# Side-chain replacements in a nanobody against a TfoX N-terminal domain protein

The target is a TfoX N-terminal domain-containing protein from Actinomycetes.

Target sequence: MAYDEVLADRITERLAPRGVTAKKMFAGLTFLWQDNAMANLYDEGLMVRVGPDRMTDALARPGAKPVIMRGTPQNGWVLLDEEILDDDVLDYWLEWAFDVTCDLPPKKPRTKGTKTK

Starting nanobody, numbered sequentially along the chain: QWQLVESGGGLVQAGGSLRLSCTASGFTSRVPFIGWYRQTAGNEREWVAFIIGSRKILYADSVKGRFTISRDNAKNTVYLQMNSLKPEDTAVYYCAAFTLGSSGGGPDRNYWGQGTPVTVSS

A model of the two together, with the target as the first chain:
């Protein structure tokens, strides 16, 4: 599967200065803060983390849709068509995703023991 | 202070028209979502028409072809022209904006007007 590389560059320009990294995963591009995924870019559009507590609010935004994986809604995520992602709208959703993701505990890439923060 | 003020609601006969206005004040940043919701008694608010970003416009299926949203940036005002009104359009209409906060806080800045009632009689 392919993703829109122009959109990927627009996302990278906004997020890399904040320390967000990108990895190819599952035939798409995943954006991570401290190893927690905040957004996924696929050929269907941009998936962003909105958090399970905020799902009703996020889906009430015009243009936001549920993420369905293998017939199952993915709690805490919404899908956005590329057609609605003007700079202002992209900034809005990426800020939401970054803010939610920053509240998660950092993942330890190779450790499953006790965490300290 | 960030404020949205609606006007233009009222009583109108079926088939008639109304134009709603929403004046935004205190906004200093770009507003990625601005538009209109409506609510009937006992139901959740539903979106009606929105301007998304600089130029994308979305309409709910129930109002396509009858309602037109527009914006006058010089006046910080968004308009909803409602034509061919039906009794089913009776609701309180709310202006809403969803934006990034200008003074800090989270990305979920939801701003709502106080609402303007619209009644369409048969």
């Amino acid at each position: 599967m392919a993703y829109d590389e122009v959109l990927a560059d627009r996302i990278t320009e906004r997020l890399a200065p904040r320390g967000v990294t990108a990895k190819k995963m599952f035939a798409g591009l995943t954006f991570l803060w401290q190893d927690n995924a905040m957004a996924n870019l696929y050929d269907e559009g941009l998936m962003v983390r909105v958090g399970p507590d905020r799902m009703t609010d996020a889906l009430a935004r015009p243009g936001a849709k549920p993420v369905i994986m293998r017939g199952t809604p993915q709690n805490g995520w919404v899908l956005l068509d590329e057609e609605i992602l003007d700079d202002d709208v992209l900034d809005y959703w990426l800020e939401w995703a970054f803010d939610v993701t920053c509240d998660l505990p950092p993942k330890k890439p190779r450790t499953k023991g006790t965490k300290t923060k | 202070q960030w404020q949205l003020v609606e006007s233009g609601g009222g009583l109108v006969q079926a088939g008639g028209s109304l134009r709603l206005s929403c004046t935004a004040s205190g906004f200093t940043s770009r507003v990625p979502f601005i538009g209109w919701y409506r609510q009937t008694a006992g139901n959740e608010r539903e979106w009606v028409a929105f301007i998304i970003g600089s130029r994308k416009i979305l309409y709910a299926d129930s109002v396509k072809g009858r309602f037109t949203i527009s914006r006058d940036n010089a006046k910080n005002t968004v308009y909803l022209q409602m034509n061919s009104l039906k009794p089913e359009d009776t609701a309180v209409y709310y202006c809403a904006a969803f934006t990034l906060g200008s003074s800090g806080g989270g990305p979920d800045r939801n701003y709502w007007g106080q609402g303007t009632p619209v009644t369409v009689s048969s």

All structures and outcomes here are computed predictions, and none has been tested experimentally.

## 1. F33V

F33V shrinks an aromatic residue in the binder's CDR1. The starting design has no reliable placement on the target, so F33's partners are unknown. This variant is expected to show weaker binding than the start. Its placement is also uncertain, leaving no contacts to explain the drop.

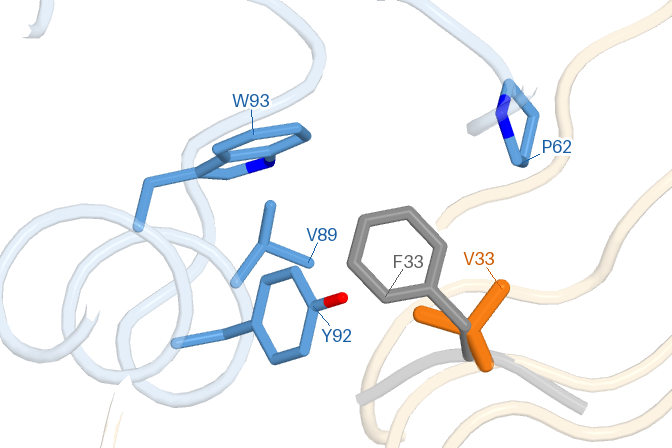
F33V, with the old side chain in gray, the new one in orange and target P62, V89, Y92 and W93 in blue. Only one of the repeated predictions is pictured each time, with dashes for its possible hydrogen bonds; the text follows the consensus of the predictions, so the two can differ.

## 2. F50L

Let's talk about F50L, which trades a CDR2 ring with no known partners for an aliphatic side chain. It is predicted to hurt binding. Neither design docks convincingly, so the cause is unclear, and the start remains the best design so far.

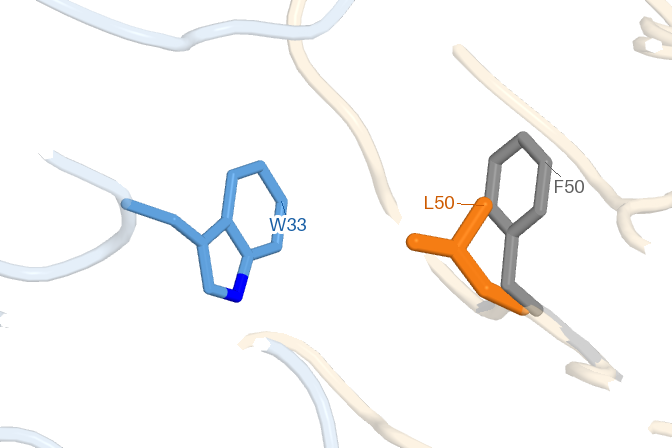
F50L near target W33, with the old binder laid onto the new pose.

## 3. N110D

N110D turns a neutral CDR3 amide, whose contacts are likewise unknown, into a carboxylate. The replacement greatly boosts predicted affinity. The binder now takes a well-defined position, with D110 forming a salt bridge to R61 in a target loop. That charge pair probably anchors the complex, and N110D is carried forward.

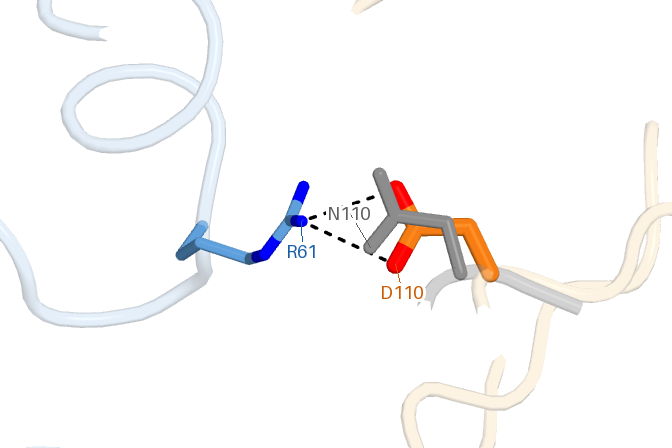
N110D with target R61.

## 4. L100G

In the best design so far, L100 in CDR3 rests against D91, Y92 and E95 on a target helix. The L100G variant is expected to bind more weakly than that design. Glycine only grazes Y92, and binder R30 loses its salt bridge to target D91. The leucine seems both to cover the helix and to steady nearby contacts.

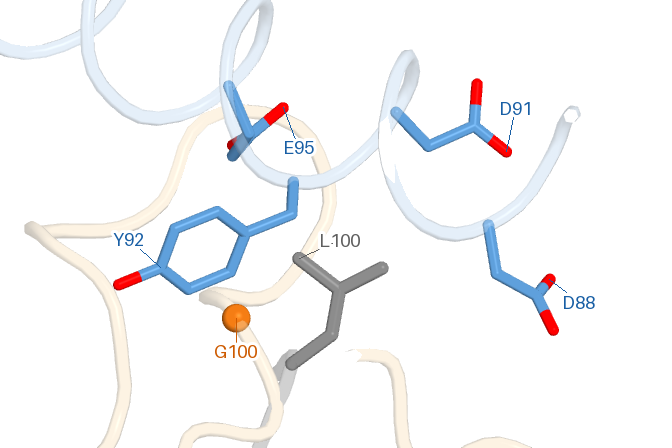
L100G with target D88, D91, Y92 and E95.

## 5. R30H

Consider R30H, which replaces a CDR1 arginine that forms salt bridges with target D88 and D91. It hurts modelled binding. Histidine finds no lasting partner, and new packing between binder P107 and target R54 does not make up the difference. Being shorter and mostly neutral, histidine is probably a poor match for two carboxylates.

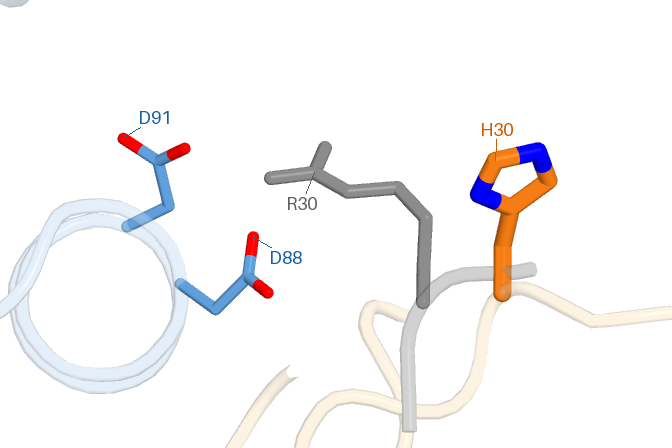
R30H with target D88 and D91.

## 6. D110I

D110I puts a hydrophobic side chain where CDR3 pairs with target R61. The replacement severely compromises predicted affinity. The binder no longer has a dependable docking position. Since neither asparagine nor isoleucine supports one, the negative charge is probably what matters here.

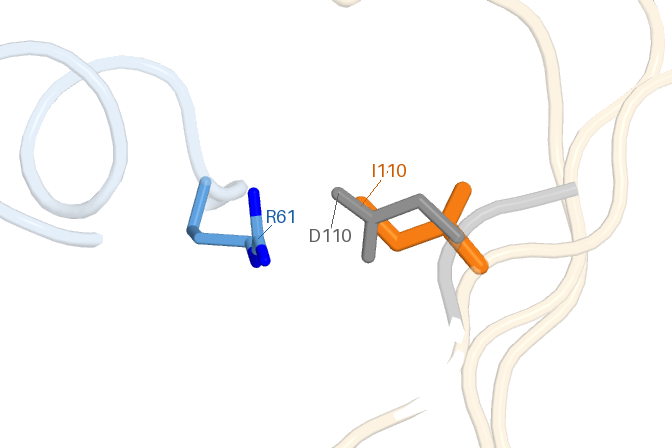
D110I with target R61.

## 7. F33S

In the best design so far, F33 in CDR1 nestles against target P62, Y92 and W93. The F33S variant is expected to show much weaker binding. Its placement on the target becomes uncertain, presumably because a small polar serine cannot cover this patch of proline and aromatic rings. The earlier valine result also fits a need for a large side chain.

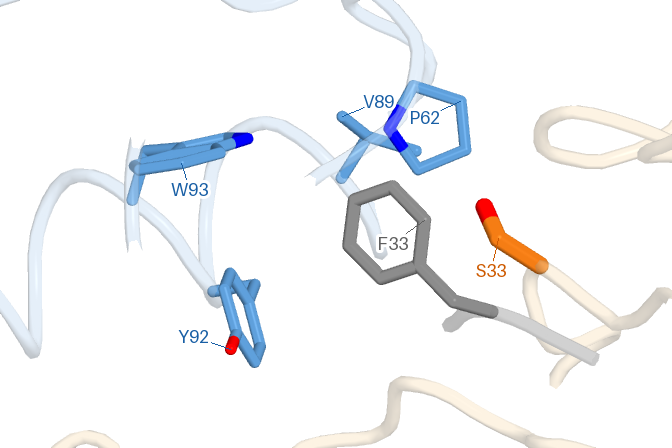
F33S with target P62, V89, Y92 and W93.

## 8. P32L

Let's talk about P32L, at a CDR1 proline that lies against target D88 and Y92. It is predicted to hurt binding badly. Leucine touches the same two residues, but binder R30 loses its salt bridge to target D91, and binder F98 comes away from target Y92. Proline's compact, rigid ring may hold the loop in a shape that lets other side chains reach their partners.

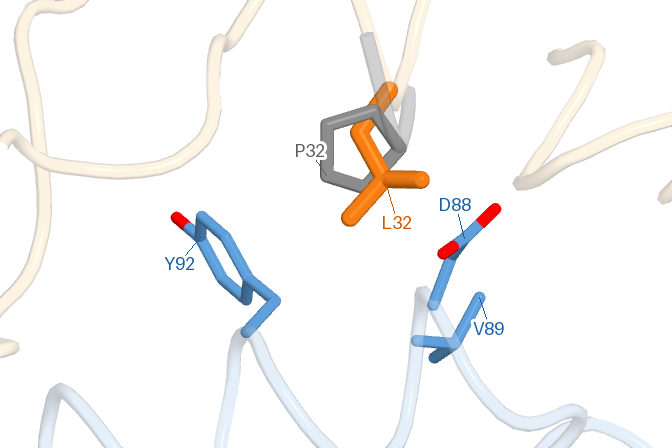
P32L with target D88, V89 and Y92.

## 9. L100R

L100R places a positive charge where the CDR3 leucine meets target D91, Y92 and E95. The replacement compromises computed affinity. Arginine still lies against D91 and Y92, but it drops the E95 contact and forms no salt bridge. Despite the surrounding acids, this spot seems to reward nonpolar packing more than charge.

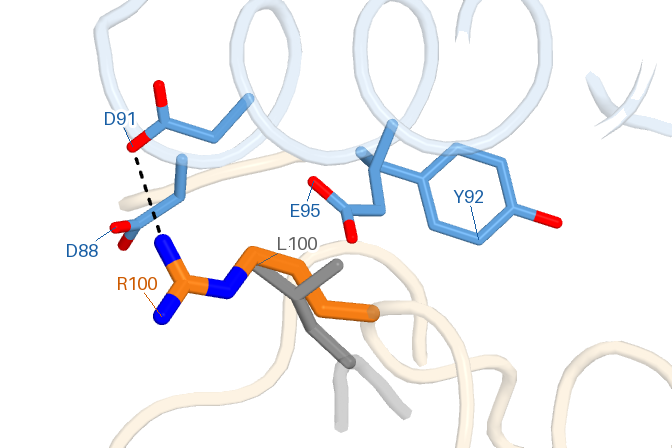
L100R with target D88, D91, Y92 and E95.

## 10. L100I

L100I swaps the same leucine, in contact with target D91, Y92 and E95, for its isomer. The variant is expected to bind on par with the best design so far. Isoleucine sits against target D88 and Y92, suggesting that a similarly sized aliphatic group on Y92 is enough even when its other partners change. Leucine stays.

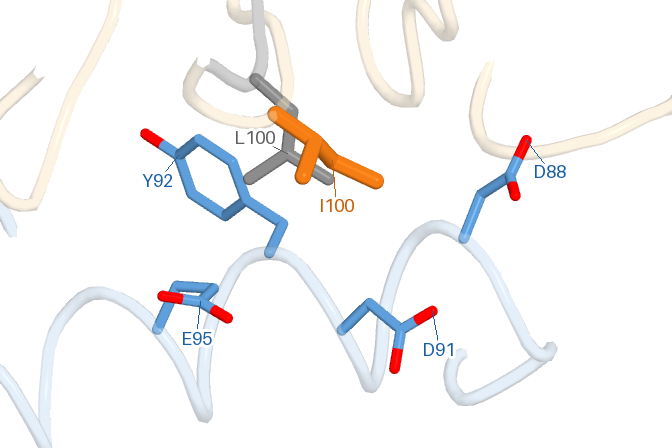
L100I with target D88, D91, Y92 and E95.

## 11. S29G

Take S29G, which removes a CDR1 side chain that has no consistent contact with the target. It is predicted to help binding. Glycine has no such contact either, so the contacts do not explain the gain, although extra backbone freedom beside binder R30 could play a part. S29G joins N110D in the best design so far.

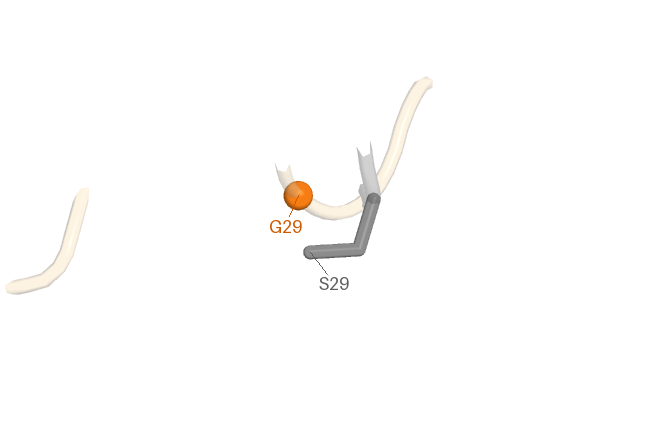
S29G, with no target residue close enough to be drawn.

## 12. L100Y

Binder L100 now leans on target D91 and Y92, and L100Y puts an aromatic ring there. The replacement sharply compromises predicted affinity. Tyrosine reaches D91, Y92 and E95, and binder D110 no longer sits near the like-charged target D57. Neither change looks harmful in itself, but the bulky ring may fit this site less well than leucine or isoleucine.

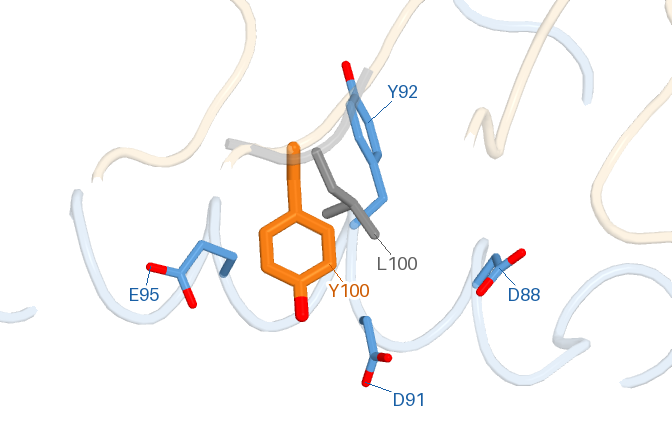
L100Y with target D88, D91, Y92 and E95.

## 13. G105Y

G105 in CDR3 makes a backbone hydrogen bond to target D99. The G105Y variant is expected to bind about as well as the best design so far. The hydrogen bond gives way to glancing contacts with target E95 and D99. The ring apparently buries too little surface to offer a net gain, and glycine is kept.

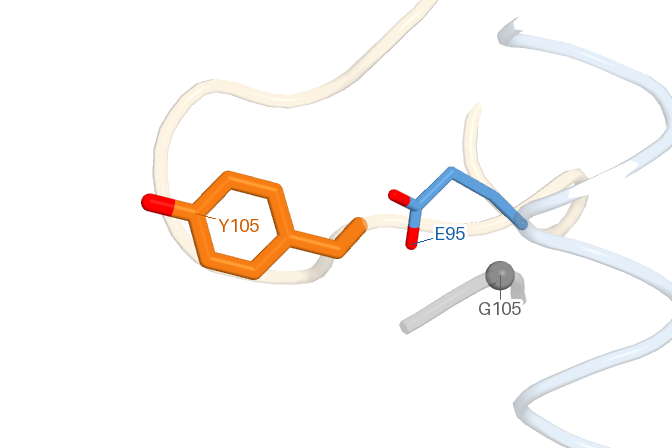
G105Y near target E95, with the old binder laid onto the new pose.

## 14. G53L

Let's talk about G53L, at a CDR2 glycine that just brushes target D86 and V89. It hurts modelled binding severely. Leucine presses against target D88, binder F33 gains contact with target V89, and binder K56 hydrogen-bonds to the backbone of target E83. These additions do not account for the loss. Possibly the loop needs glycine's flexibility, or a greasy group is costly beside the D88 carboxylate.

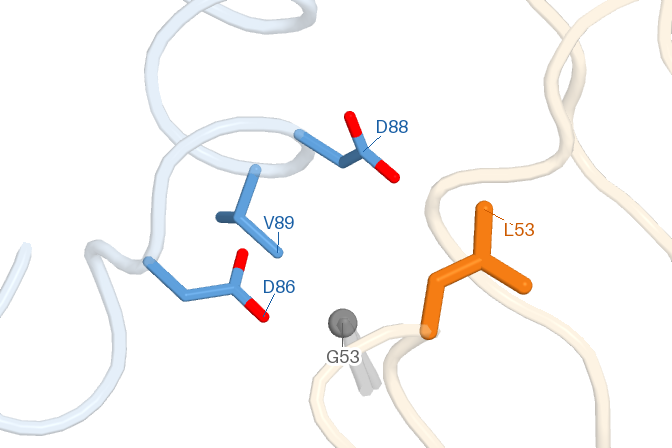
G53L with target D86, D88 and V89.

## 15. F98V

Binder F98, in CDR3, lies against target R61 and Y92, and F98V shortens it. The replacement compromises predicted affinity. Valine keeps Y92 but loses R61, while binder D110 is no longer close to target D57. The ring probably helps by spanning the target's loop and helix, which valine is too short to do.

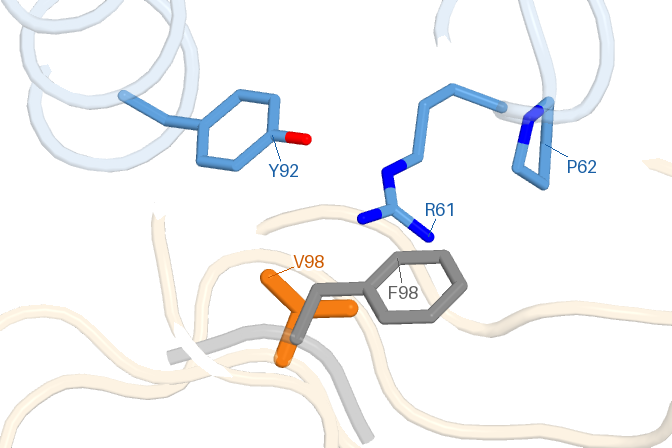
F98V with target R61, P62 and Y92.

## 16. K56A

K56 in CDR2 forms a salt bridge with target E83. The K56A variant is expected to match the best design so far in binding. Alanine has no stable partner, but binder S54 gains a hydrogen bond to target D86. Either the salt bridge is worth little, as is common for exposed pairs, or the new bond offsets its loss. Lysine is retained.

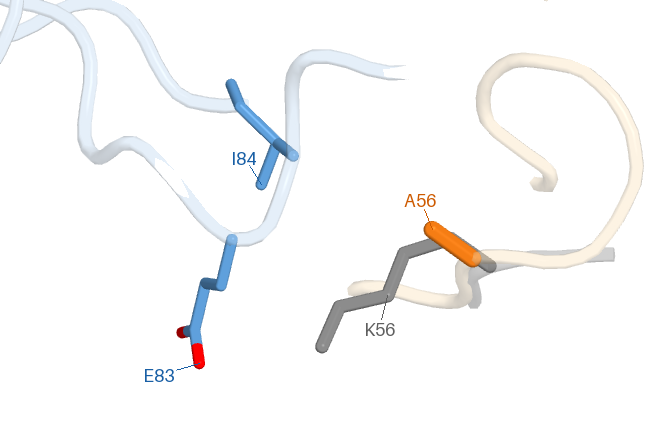
K56A with target E83 and I84.

## 17. G53I

Consider G53I, which adds a branched side chain where CDR2 skims target D86 and V89. It is predicted to hurt binding greatly. Isoleucine meets target D88, binder F33 picks up target V89, and binder D110 parts from target D57. The resemblance to G53L suggests that this position tolerates hydrophobic bulk poorly, even when it adds contacts.

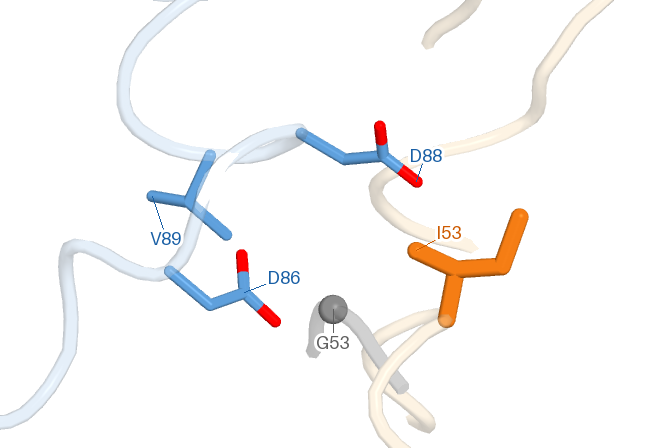
G53I with target D86, D88 and V89.

## 18. D108L

D108L replaces a CDR3 aspartate that has no persistent target contact. The replacement boosts predicted affinity. Leucine settles against Y92, E95 and W96 on the target helix. It probably buries aromatic surface that was going unused, and removing a negative charge near this acidic helix may also help. D108L is kept.

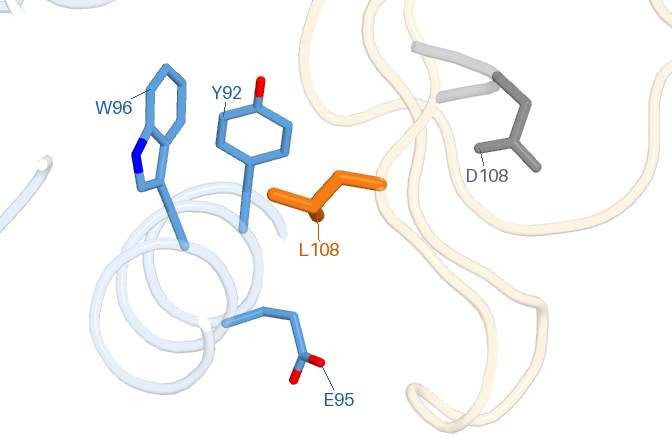
D108L with target Y92, E95 and W96, the old binder laid onto the new pose.

## What the predictions favor

The best design overall combines S29G, D108L and N110D. It has a confidently modelled interface and is predicted to bind far better than the start.

Final sequence: QWQLVESGGGLVQAGGSLRLSCTASGFTGRVPFIGWYRQTAGNEREWVAFIIGSRKILYADSVKGRFTISRDNAKNTVYLQMNSLKPEDTAVYYCAAFTLGSSGGGPLRDYWGQGTPVTVSS

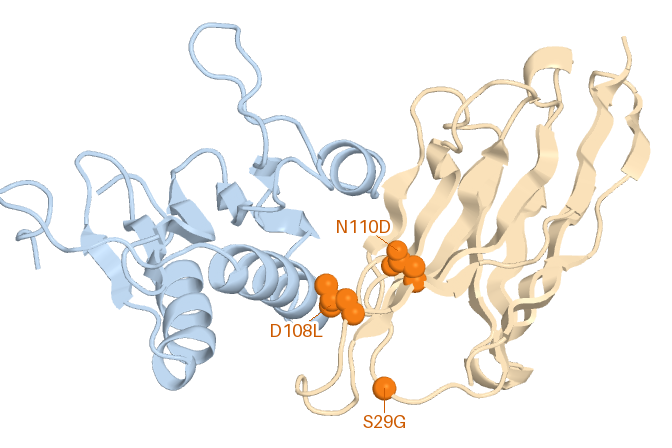
The final complex, with the target in pale blue, the binder in pale orange and the side chains that differ from the start as orange spheres.

The predictions favor a binder that covers the target's nonpolar patch around P62, Y92, W93 and W96. That calls for aromatic rings at binder positions 33 and 98, proline at 32, leucine or isoleucine at 100, and leucine at 108. Binder W47, F50 and L58 also gather around target P62, and binder Y37 hydrogen-bonds to the backbone of target A60, though of these only F50 is varied here.

Two charged positions complete the modelled interface: aspartate at binder position 110 for target R61, and arginine at 30 for target D88 and D91. The lysine at binder position 56 appears dispensable, and 105 accepts tyrosine. Glycine is favored at 29 and 53.

On the binder, the predictions argue against neutralizing 110 or 30, shrinking the rings at 33, 50 or 98, exchanging P32 for leucine, or adding hydrophobic bulk at 53. At 100, they favor keeping a medium-sized aliphatic side chain and avoiding glycine, arginine and tyrosine.